The target is a DUF6233 domain-containing protein from Streptomyces.

Target sequence: MTPARAASRPRGRRCWRRTGRWRWLRWQLGQVQKRIRDLEEQERAALRWKIQPKTPTSAALLHRGDCGLYQAQIGFIDQDYALVAVTMPDIELCEACRPDIGLGQE

Starting nanobody, numbered sequentially rather than by an antibody scheme: QVQLQESGGGLVQAGGSLRLSCAASRSLSGPGFLNWYRQPPGMQRELVATITGDGGTNYADSVKGRFTISRDRARNTVYLQMNSLKPEDTGVYYCNAEEFDIGDRGIYDYWGQGTQVTVSS

This is the structural model for those sequences.
Amino acid sequence: MTPARAASRPRGRRCWRRTGRWRWLRWQLGQVQKRIRDLEEQERAALRWKIQPKTPTSAALLHRGDCGLYQAQIGFIDQDYALVAVTMPDIELCEACRPDIGLGQE
Amino acid sequence: QVQLQESGGGLVQAGGSLRLSCAASRSLSGPGFLNWYRQPPGMQRELVATITGDGGTNYADSVKGRFTISRDRARNTVYLQMNSLKPEDTGVYYCNAEEFDIGDRGIYDYWGQGTQVTVSS
Repeated sequence: MTPARAASRPRGRRCWRRTGRWRWLRWQLGQVQKRIRDLEEQERAALRWKIQPKTPTSAALLHRGDCGLYQAQIGFIDQDYALVAVTMPDIELCEACRPDIGLGQE
Repeated sequence: QVQLQESGGGLVQAGGSLRLSCAASRSLSGPGFLNWYRQPPGMQRELVATITGDGGTNYADSVKGRFTISRDRARNTVYLQMNSLKPEDTGVYYCNAEEFDIGDRGIYDYWGQGTQVTVSS
């Protein structure tokens, strides 16, 4: 006589298991979102220029956005600003990345 | 044409914290560099931290992990949060703005008057 239903399976342990699965999925989404942001930053850097600010003892320097010698990710400017920057006497051009080469090319 | 006003300096014991503020009279053109410099006693002025209009930051190696530069865009104010202060952090802290003005074809420097930070043992 075993209409004895095993209504014996409350899913308490499944509850924490489902919570663990959602934490794992949330973590994966975060990793993908970070990758997207990193790629977008790299793309913007490659398509832009940046100005290394002057100091009391040195002039400002114009670099390509992906310059290997000046890797700080600050001071980005677009092409319109860069075209003016190369004409300004107070801004020097980085000799390593030659930011003036290719300016104005579409 | 930009007025900079620092505040928040003072005397603090080693390991303590201070928050410096720099209020700018307007927003800056171009990248809009806002810098904190410091001048230790008997030494030359040195760059501590930079923030730009797009939120990029950069720090001197001696302060990385201890100092944080931030901004309040609505109030044209830049902050330097200084934690885990050491006696070697003692000096006059200056706010500096560097404006790249494409319309004027000029780079303009603006300096505050400085605020003293003294870290005692």

All structures and effects described here come from computation, not from experiments.

## Mutant 1: CDR1 and CDR3

The predicted effect of p.Phe33Leu + p.Arg105Pro is negative, so the starting design remains the baseline. Originally, binder Phe33 rests against target Ile51, Pro53 and Gly75, while binder Arg105 touches target Val84 and hydrogen-bonds to Thr87. The mutant cannot be placed reliably, and either replacement could be responsible.

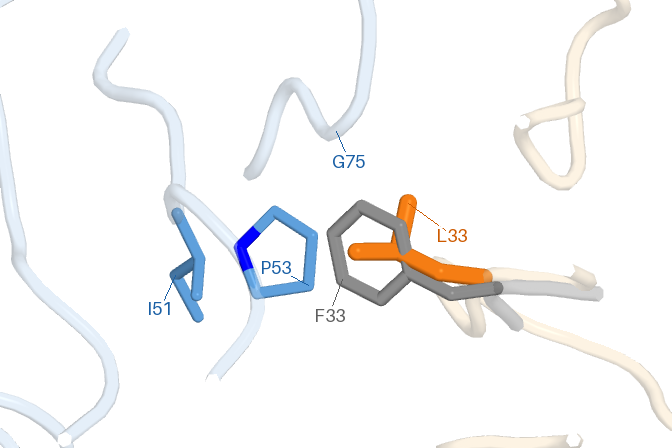
Here p.Phe33Leu is overlaid on the earlier pose, with the old side chain gray, the new one orange, and target Ile51, Pro53 and Gly75 blue. In every panel, a dashed line is a polar contact in that particular model; some don't hold up in repeat predictions, and the text doesn't count them.

## Mutant 2: Aspartate at 52

With p.Thr52Asp, the predicted effect is positive, and this becomes the baseline. Aspartate keeps threonine's contact with target Ile74 and adds a hydrogen bond to the Gly75 backbone. Binder Phe33 and Asn58 also gain contact with target Ile74, suggesting that the bond helps seat this loop.

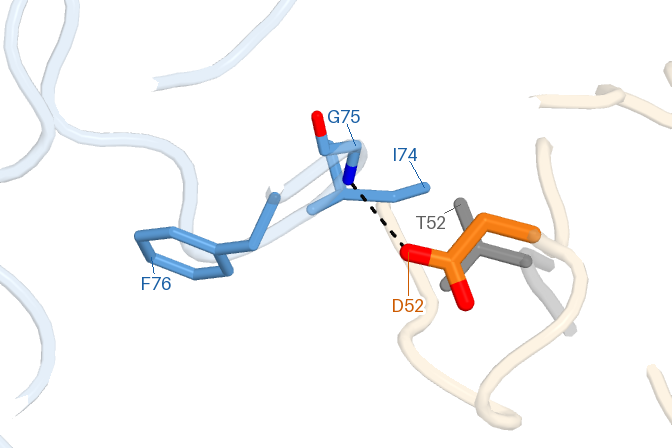
The p.Thr52Asp replacement beside target Ile74, Gly75 and Phe76.

## Mutant 3: Positions 105 and 107

Combining p.Arg105Tyr + p.Ile107Ala has a strongly negative predicted effect. In the baseline, binder Arg105 hydrogen-bonds to target Thr87, and binder Ile107 lies against target Lys54, Met88, Asp90 and Ile91. Alanine probably gives up much of that packing, but with no trustworthy model of the complex, the cause is uncertain.

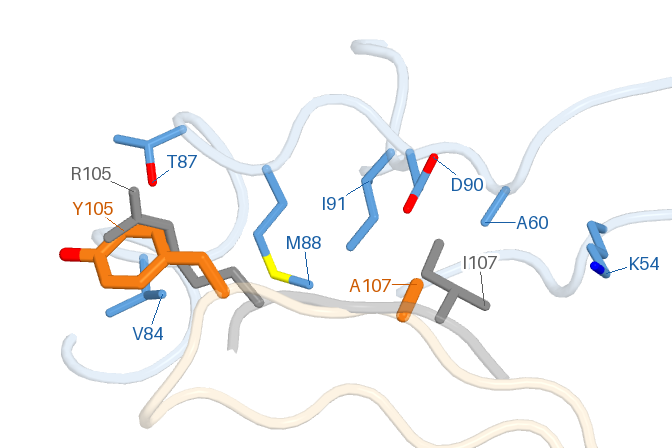
The p.Arg105Tyr + p.Ile107Ala pair among target Lys54, Val84, Thr87, Met88 and Ile91.

## Mutant 4: Glutamine at 98

The predicted effect of p.Glu98Gln is positive, and the replacement is kept. Both side chains touch target Pro53 and Lys54 and hydrogen-bond to the Lys54 backbone, so the contacts do not explain the gain. A neutral amide may be easier to bury here than a charged carboxylate.

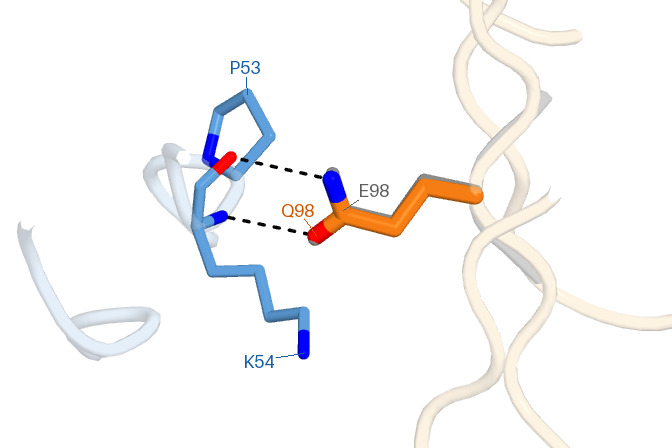
Target Pro53 and Lys54 alongside p.Glu98Gln.

## Mutant 5: Tryptophan at 98

For p.Gln98Trp, the prediction is strongly negative. Tryptophan reaches target Ile51 and Ala60 but surrenders the Pro53 contact and the hydrogen bond to the Lys54 backbone. Binder Tyr37 now bonds to that backbone, which apparently cannot make up for putting a bulky ring in a polar site.

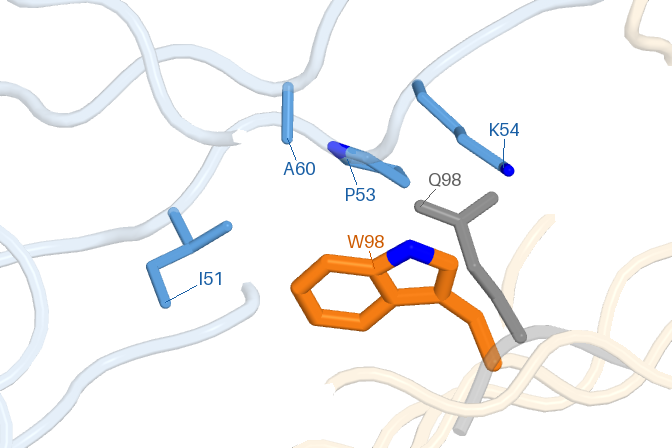
A view of p.Gln98Trp with target Ile51, Pro53, Lys54 and Ala60.

## Mutant 6: Methionine at 102

Next, p.Ile102Met has a positive predicted effect and joins the baseline. Methionine retains the contacts with target Tyr81 and Val84 and extends to Met88. Its longer, unbranched chain may follow this hydrophobic surface better than isoleucine does.

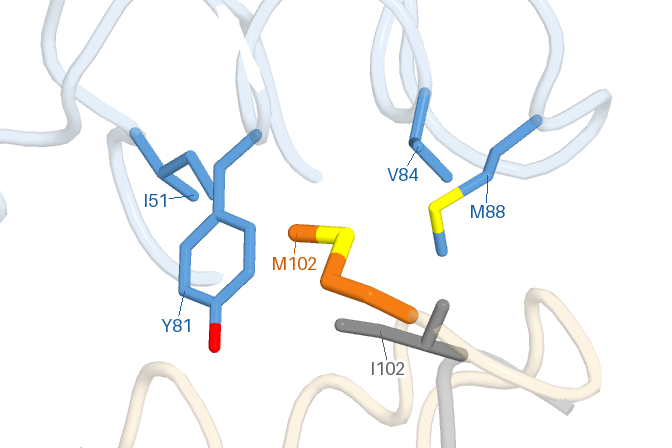
The p.Ile102Met replacement near target Ile51, Tyr81, Val84 and Met88.

## Mutant 7: Glutamate at 58

The predicted effect of p.Asn58Glu is roughly neutral, so Asn58 stays. Glutamate still touches target Ile74, and adds contact with Ala72 and a hydrogen bond to the Gln73 backbone. The cost of drawing a charge out of water might offset these additions.

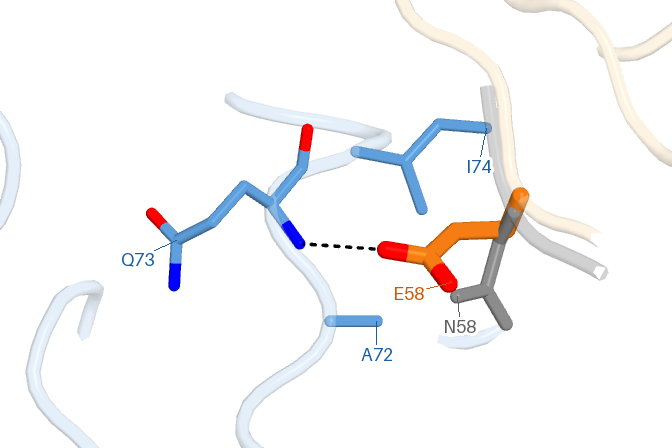
Target Ala72, Gln73 and Ile74 beside p.Asn58Glu.

## Mutant 8: Positions 33 and 106

Together, p.Phe33Trp + p.Gly106Ser give a negative predicted effect. Tryptophan meets the same target residues as phenylalanine (Ile51, Pro53 and Gly75), and serine, like glycine, only grazes target Met88. However, binder Phe100 trades target Ala60 and Ile91 for Tyr81 and Val84. The larger ring may disturb nearby packing, though the two replacements cannot be separated.

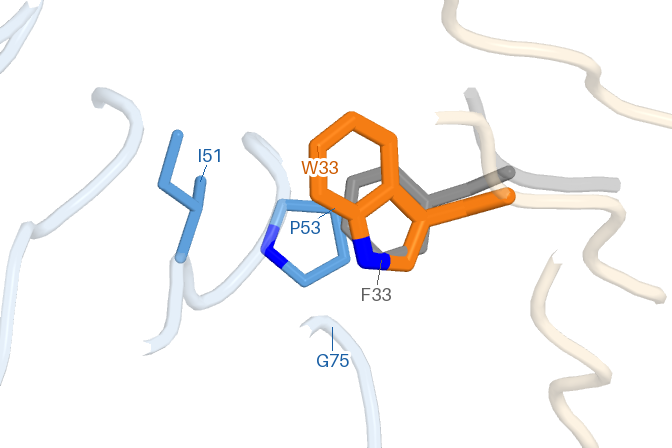
A view of p.Phe33Trp with target Ile51, Pro53 and Gly75.

## Mutant 9: Phenylalanine at 107

The prediction for p.Ile107Phe is negative. Isoleucine touches target Lys54 and Asp90, whereas phenylalanine touches Ile51, Lys54, Ala60 and Ile91. Meanwhile, binder Phe100 loses target Ala60 and binder Met102 loses target Met88, so the new ring seems to compete with its own neighbours.

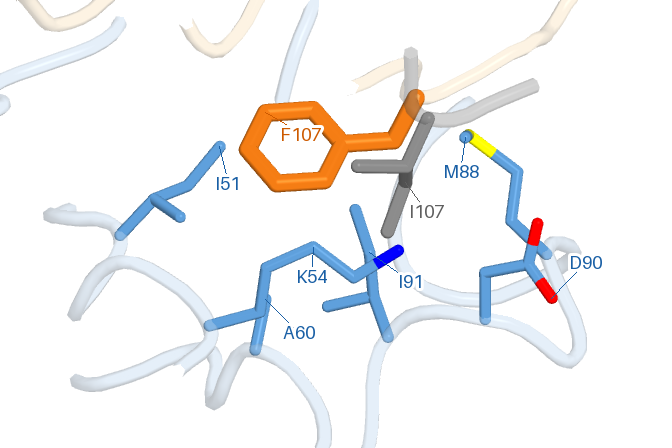
The p.Ile107Phe replacement among target Ile51, Lys54, Ala60, Asp90 and Ile91.

## Mutant 10: Asparagine at 106

With p.Gly106Asn, the prediction is essentially unchanged, and the baseline keeps glycine. Either residue merely brushes target Met88, suggesting that a side chain here has little to offer the interface.

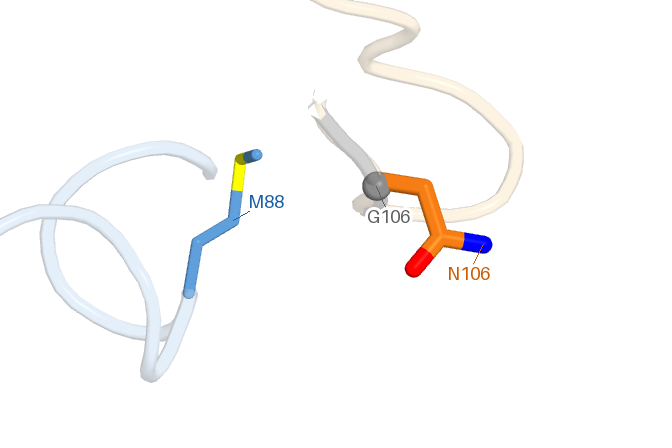
Target Met88 alongside p.Gly106Asn.

## Mutant 11: Positions 98 and 102

The predicted effect of p.Gln98Trp + p.Met102Thr is strongly negative. The binder shifts, and its Trp98 leaves target Pro53 and Lys54 for Ala60 and Ile91. Binder Thr102 still touches target Tyr81 and bonds to it through its own backbone, but loses target Val84 and Met88. Tryptophan alone is already very unfavorable, so threonine's share is unclear.

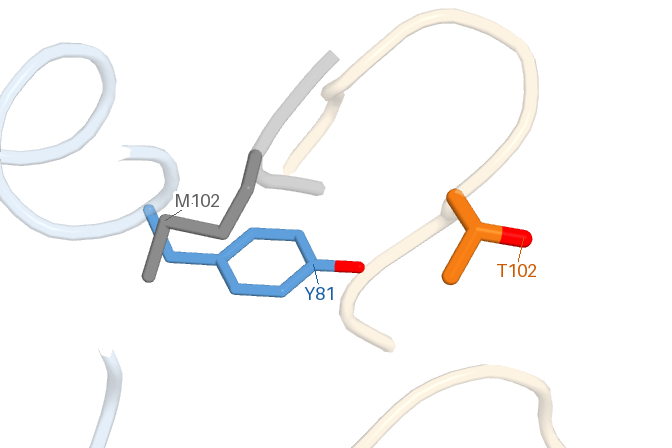
Here p.Met102Thr appears beside target Tyr81, with the old binder overlaid on the new pose.

## Mutant 12: Two glycines

For p.Gly32Phe + p.Gly56Trp, the predicted effect is positive, and both enter the baseline. Where binder Gly56 only skims target Gln73 and Ile74, tryptophan lies against Arg44 and Ile74. A broad ring suits both arginine's flat end group and isoleucine's hydrocarbon chain. Binder position 32 has no consistent target contact before or after, so Trp56 is the likelier contributor, although neither replacement is tested alone.

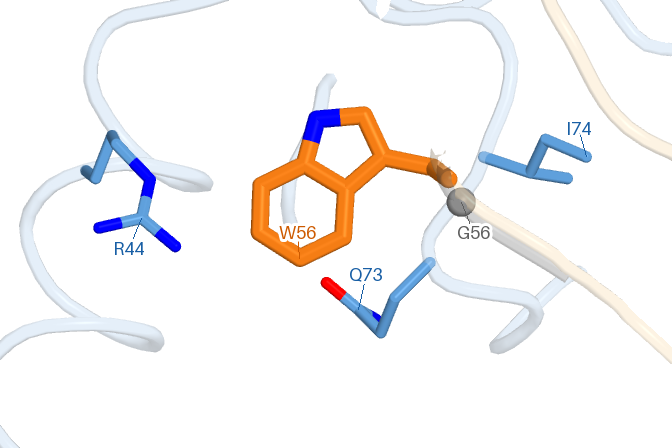
A view of p.Gly56Trp with target Arg44, Gln73 and Ile74.

## Mutant 13: Positions 33 and 101

Pairing p.Phe33His + p.Asp101Asn produces a negative predicted effect. Histidine hydrogen-bonds to the backbone of target Ile51 and touches Pro53 and Ile74, but lacks phenylalanine's packing against Ile51 and Gly75. Binder position 101 hardly meets target Met88 in either form, making the more polar ring at 33 the main suspect.

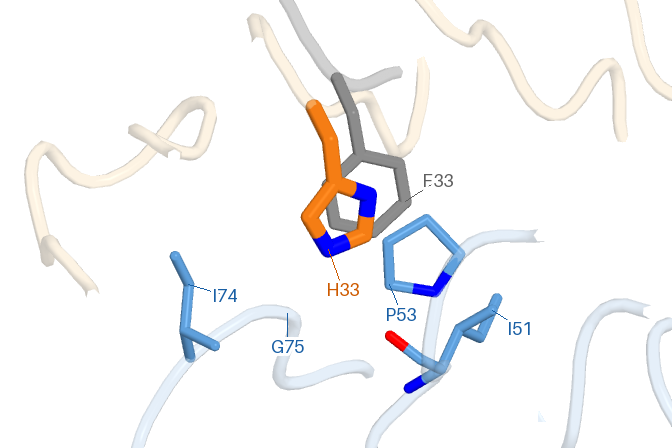
Target Ile51, Pro53, Ile74 and Gly75 around p.Phe33His.

## Mutant 14: Leucine at 33

On its own, p.Phe33Leu has a strongly negative predicted effect. Leucine holds on to target Pro53 but loses Ile51 and Gly75. Hydrophobicity alone seems insufficient here, and spanning all three residues probably takes a flat ring.

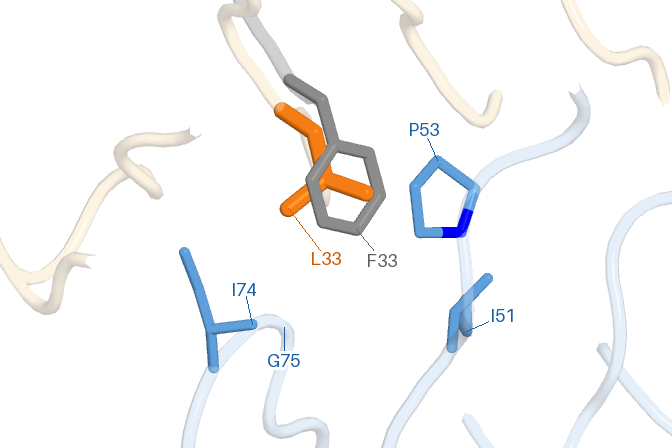
The p.Phe33Leu replacement near target Ile51, Pro53, Ile74 and Gly75.

## Mutant 15: Tyrosine at 56

The prediction for p.Trp56Tyr is about neutral, so tryptophan remains. Tyrosine keeps the contact with target Ile74 and exchanges Arg44 for Phe76. Covering target Ile74 with an aromatic ring may matter more than which second partner the ring finds.

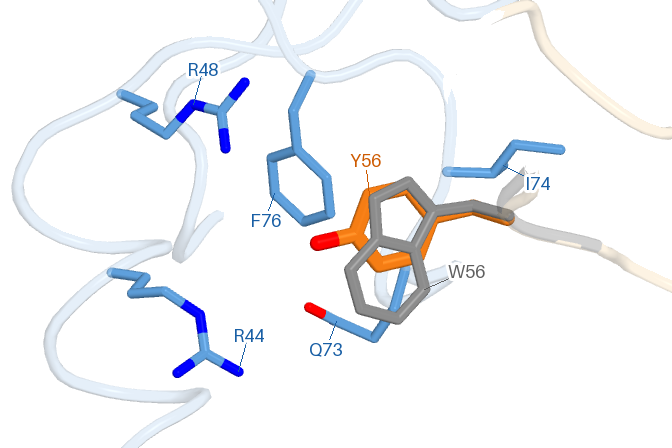
A view of p.Trp56Tyr with target Arg44, Ile74 and Phe76.

## Mutant 16: Positions 56 and 98

With p.Trp56Gly + p.Gln98Trp, the predicted effect is strongly negative, and the baseline stands. Glycine loses target Arg44 and scarcely reaches Ile74. The binder shifts as Trp98 gives up target Pro53 and Lys54, including the backbone hydrogen bond, for Ala60 and Ile91. Both losses may contribute, though tryptophan at 98 could be enough by itself.

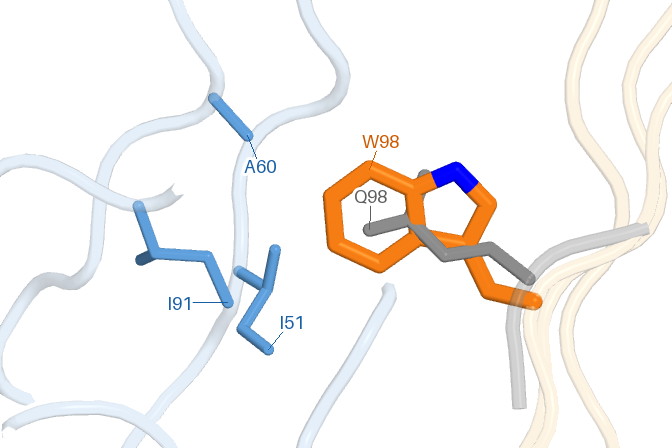
Here p.Gln98Trp appears with target Ile51, Ala60 and Ile91, the old binder overlaid on the new pose.

## What the predictions favor

The best design is mutant 12, carrying p.Gly32Phe + p.Thr52Asp + p.Gly56Trp + p.Glu98Gln + p.Ile102Met. Relative to the start, the predicted effect is strongly positive, and the interface is modelled with confidence.

Final sequence: QVQLQESGGGLVQAGGSLRLSCAASRSLSGPFFLNWYRQPPGMQRELVATIDGDGWTNYADSVKGRFTISRDRARNTVYLQMNSLKPEDTGVYYCNAQEFDMGDRGIYDYWGQGTQVTVSS

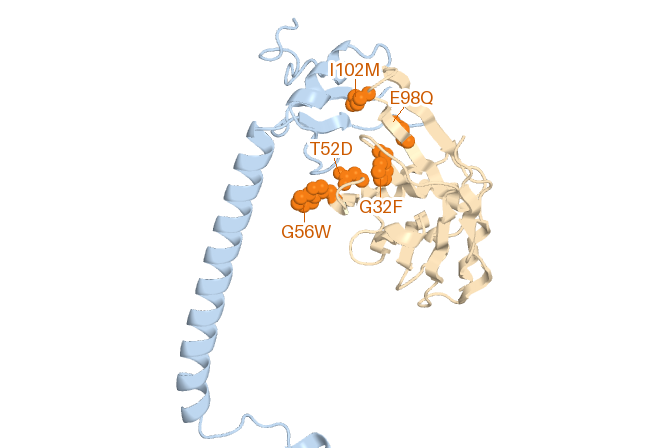
The whole final complex, with the target pale blue, the binder pale orange, and side chains that differ from the start as orange spheres.

Around target Ile51, Pro53 and Lys54, the predictions favor phenylalanine at binder position 33 and glutamine at 98: a flat, nonpolar ring and a neutral side chain that bonds to the target backbone. Binder Phe100 and Ile107 supply packing nearby, although Phe100 is never varied.

At the target's Ile74 loop, they favor aspartate at binder position 52 for another backbone hydrogen bond, and probably tryptophan or tyrosine at 56. Across target Tyr81, Val84 and Met88, they favor a flexible, hydrophobic methionine at binder position 102, with binder Arg105 retained to bond to target Thr87.

The predictions argue against leucine at binder position 33, tryptophan at 98 and phenylalanine at 107. Histidine or tryptophan at 33, threonine at 102, proline or tyrosine at 105 and alanine at 107 are also suspect, but appear only in paired replacements. Extra contacts are no guarantee of a predicted gain, especially when they displace existing ones.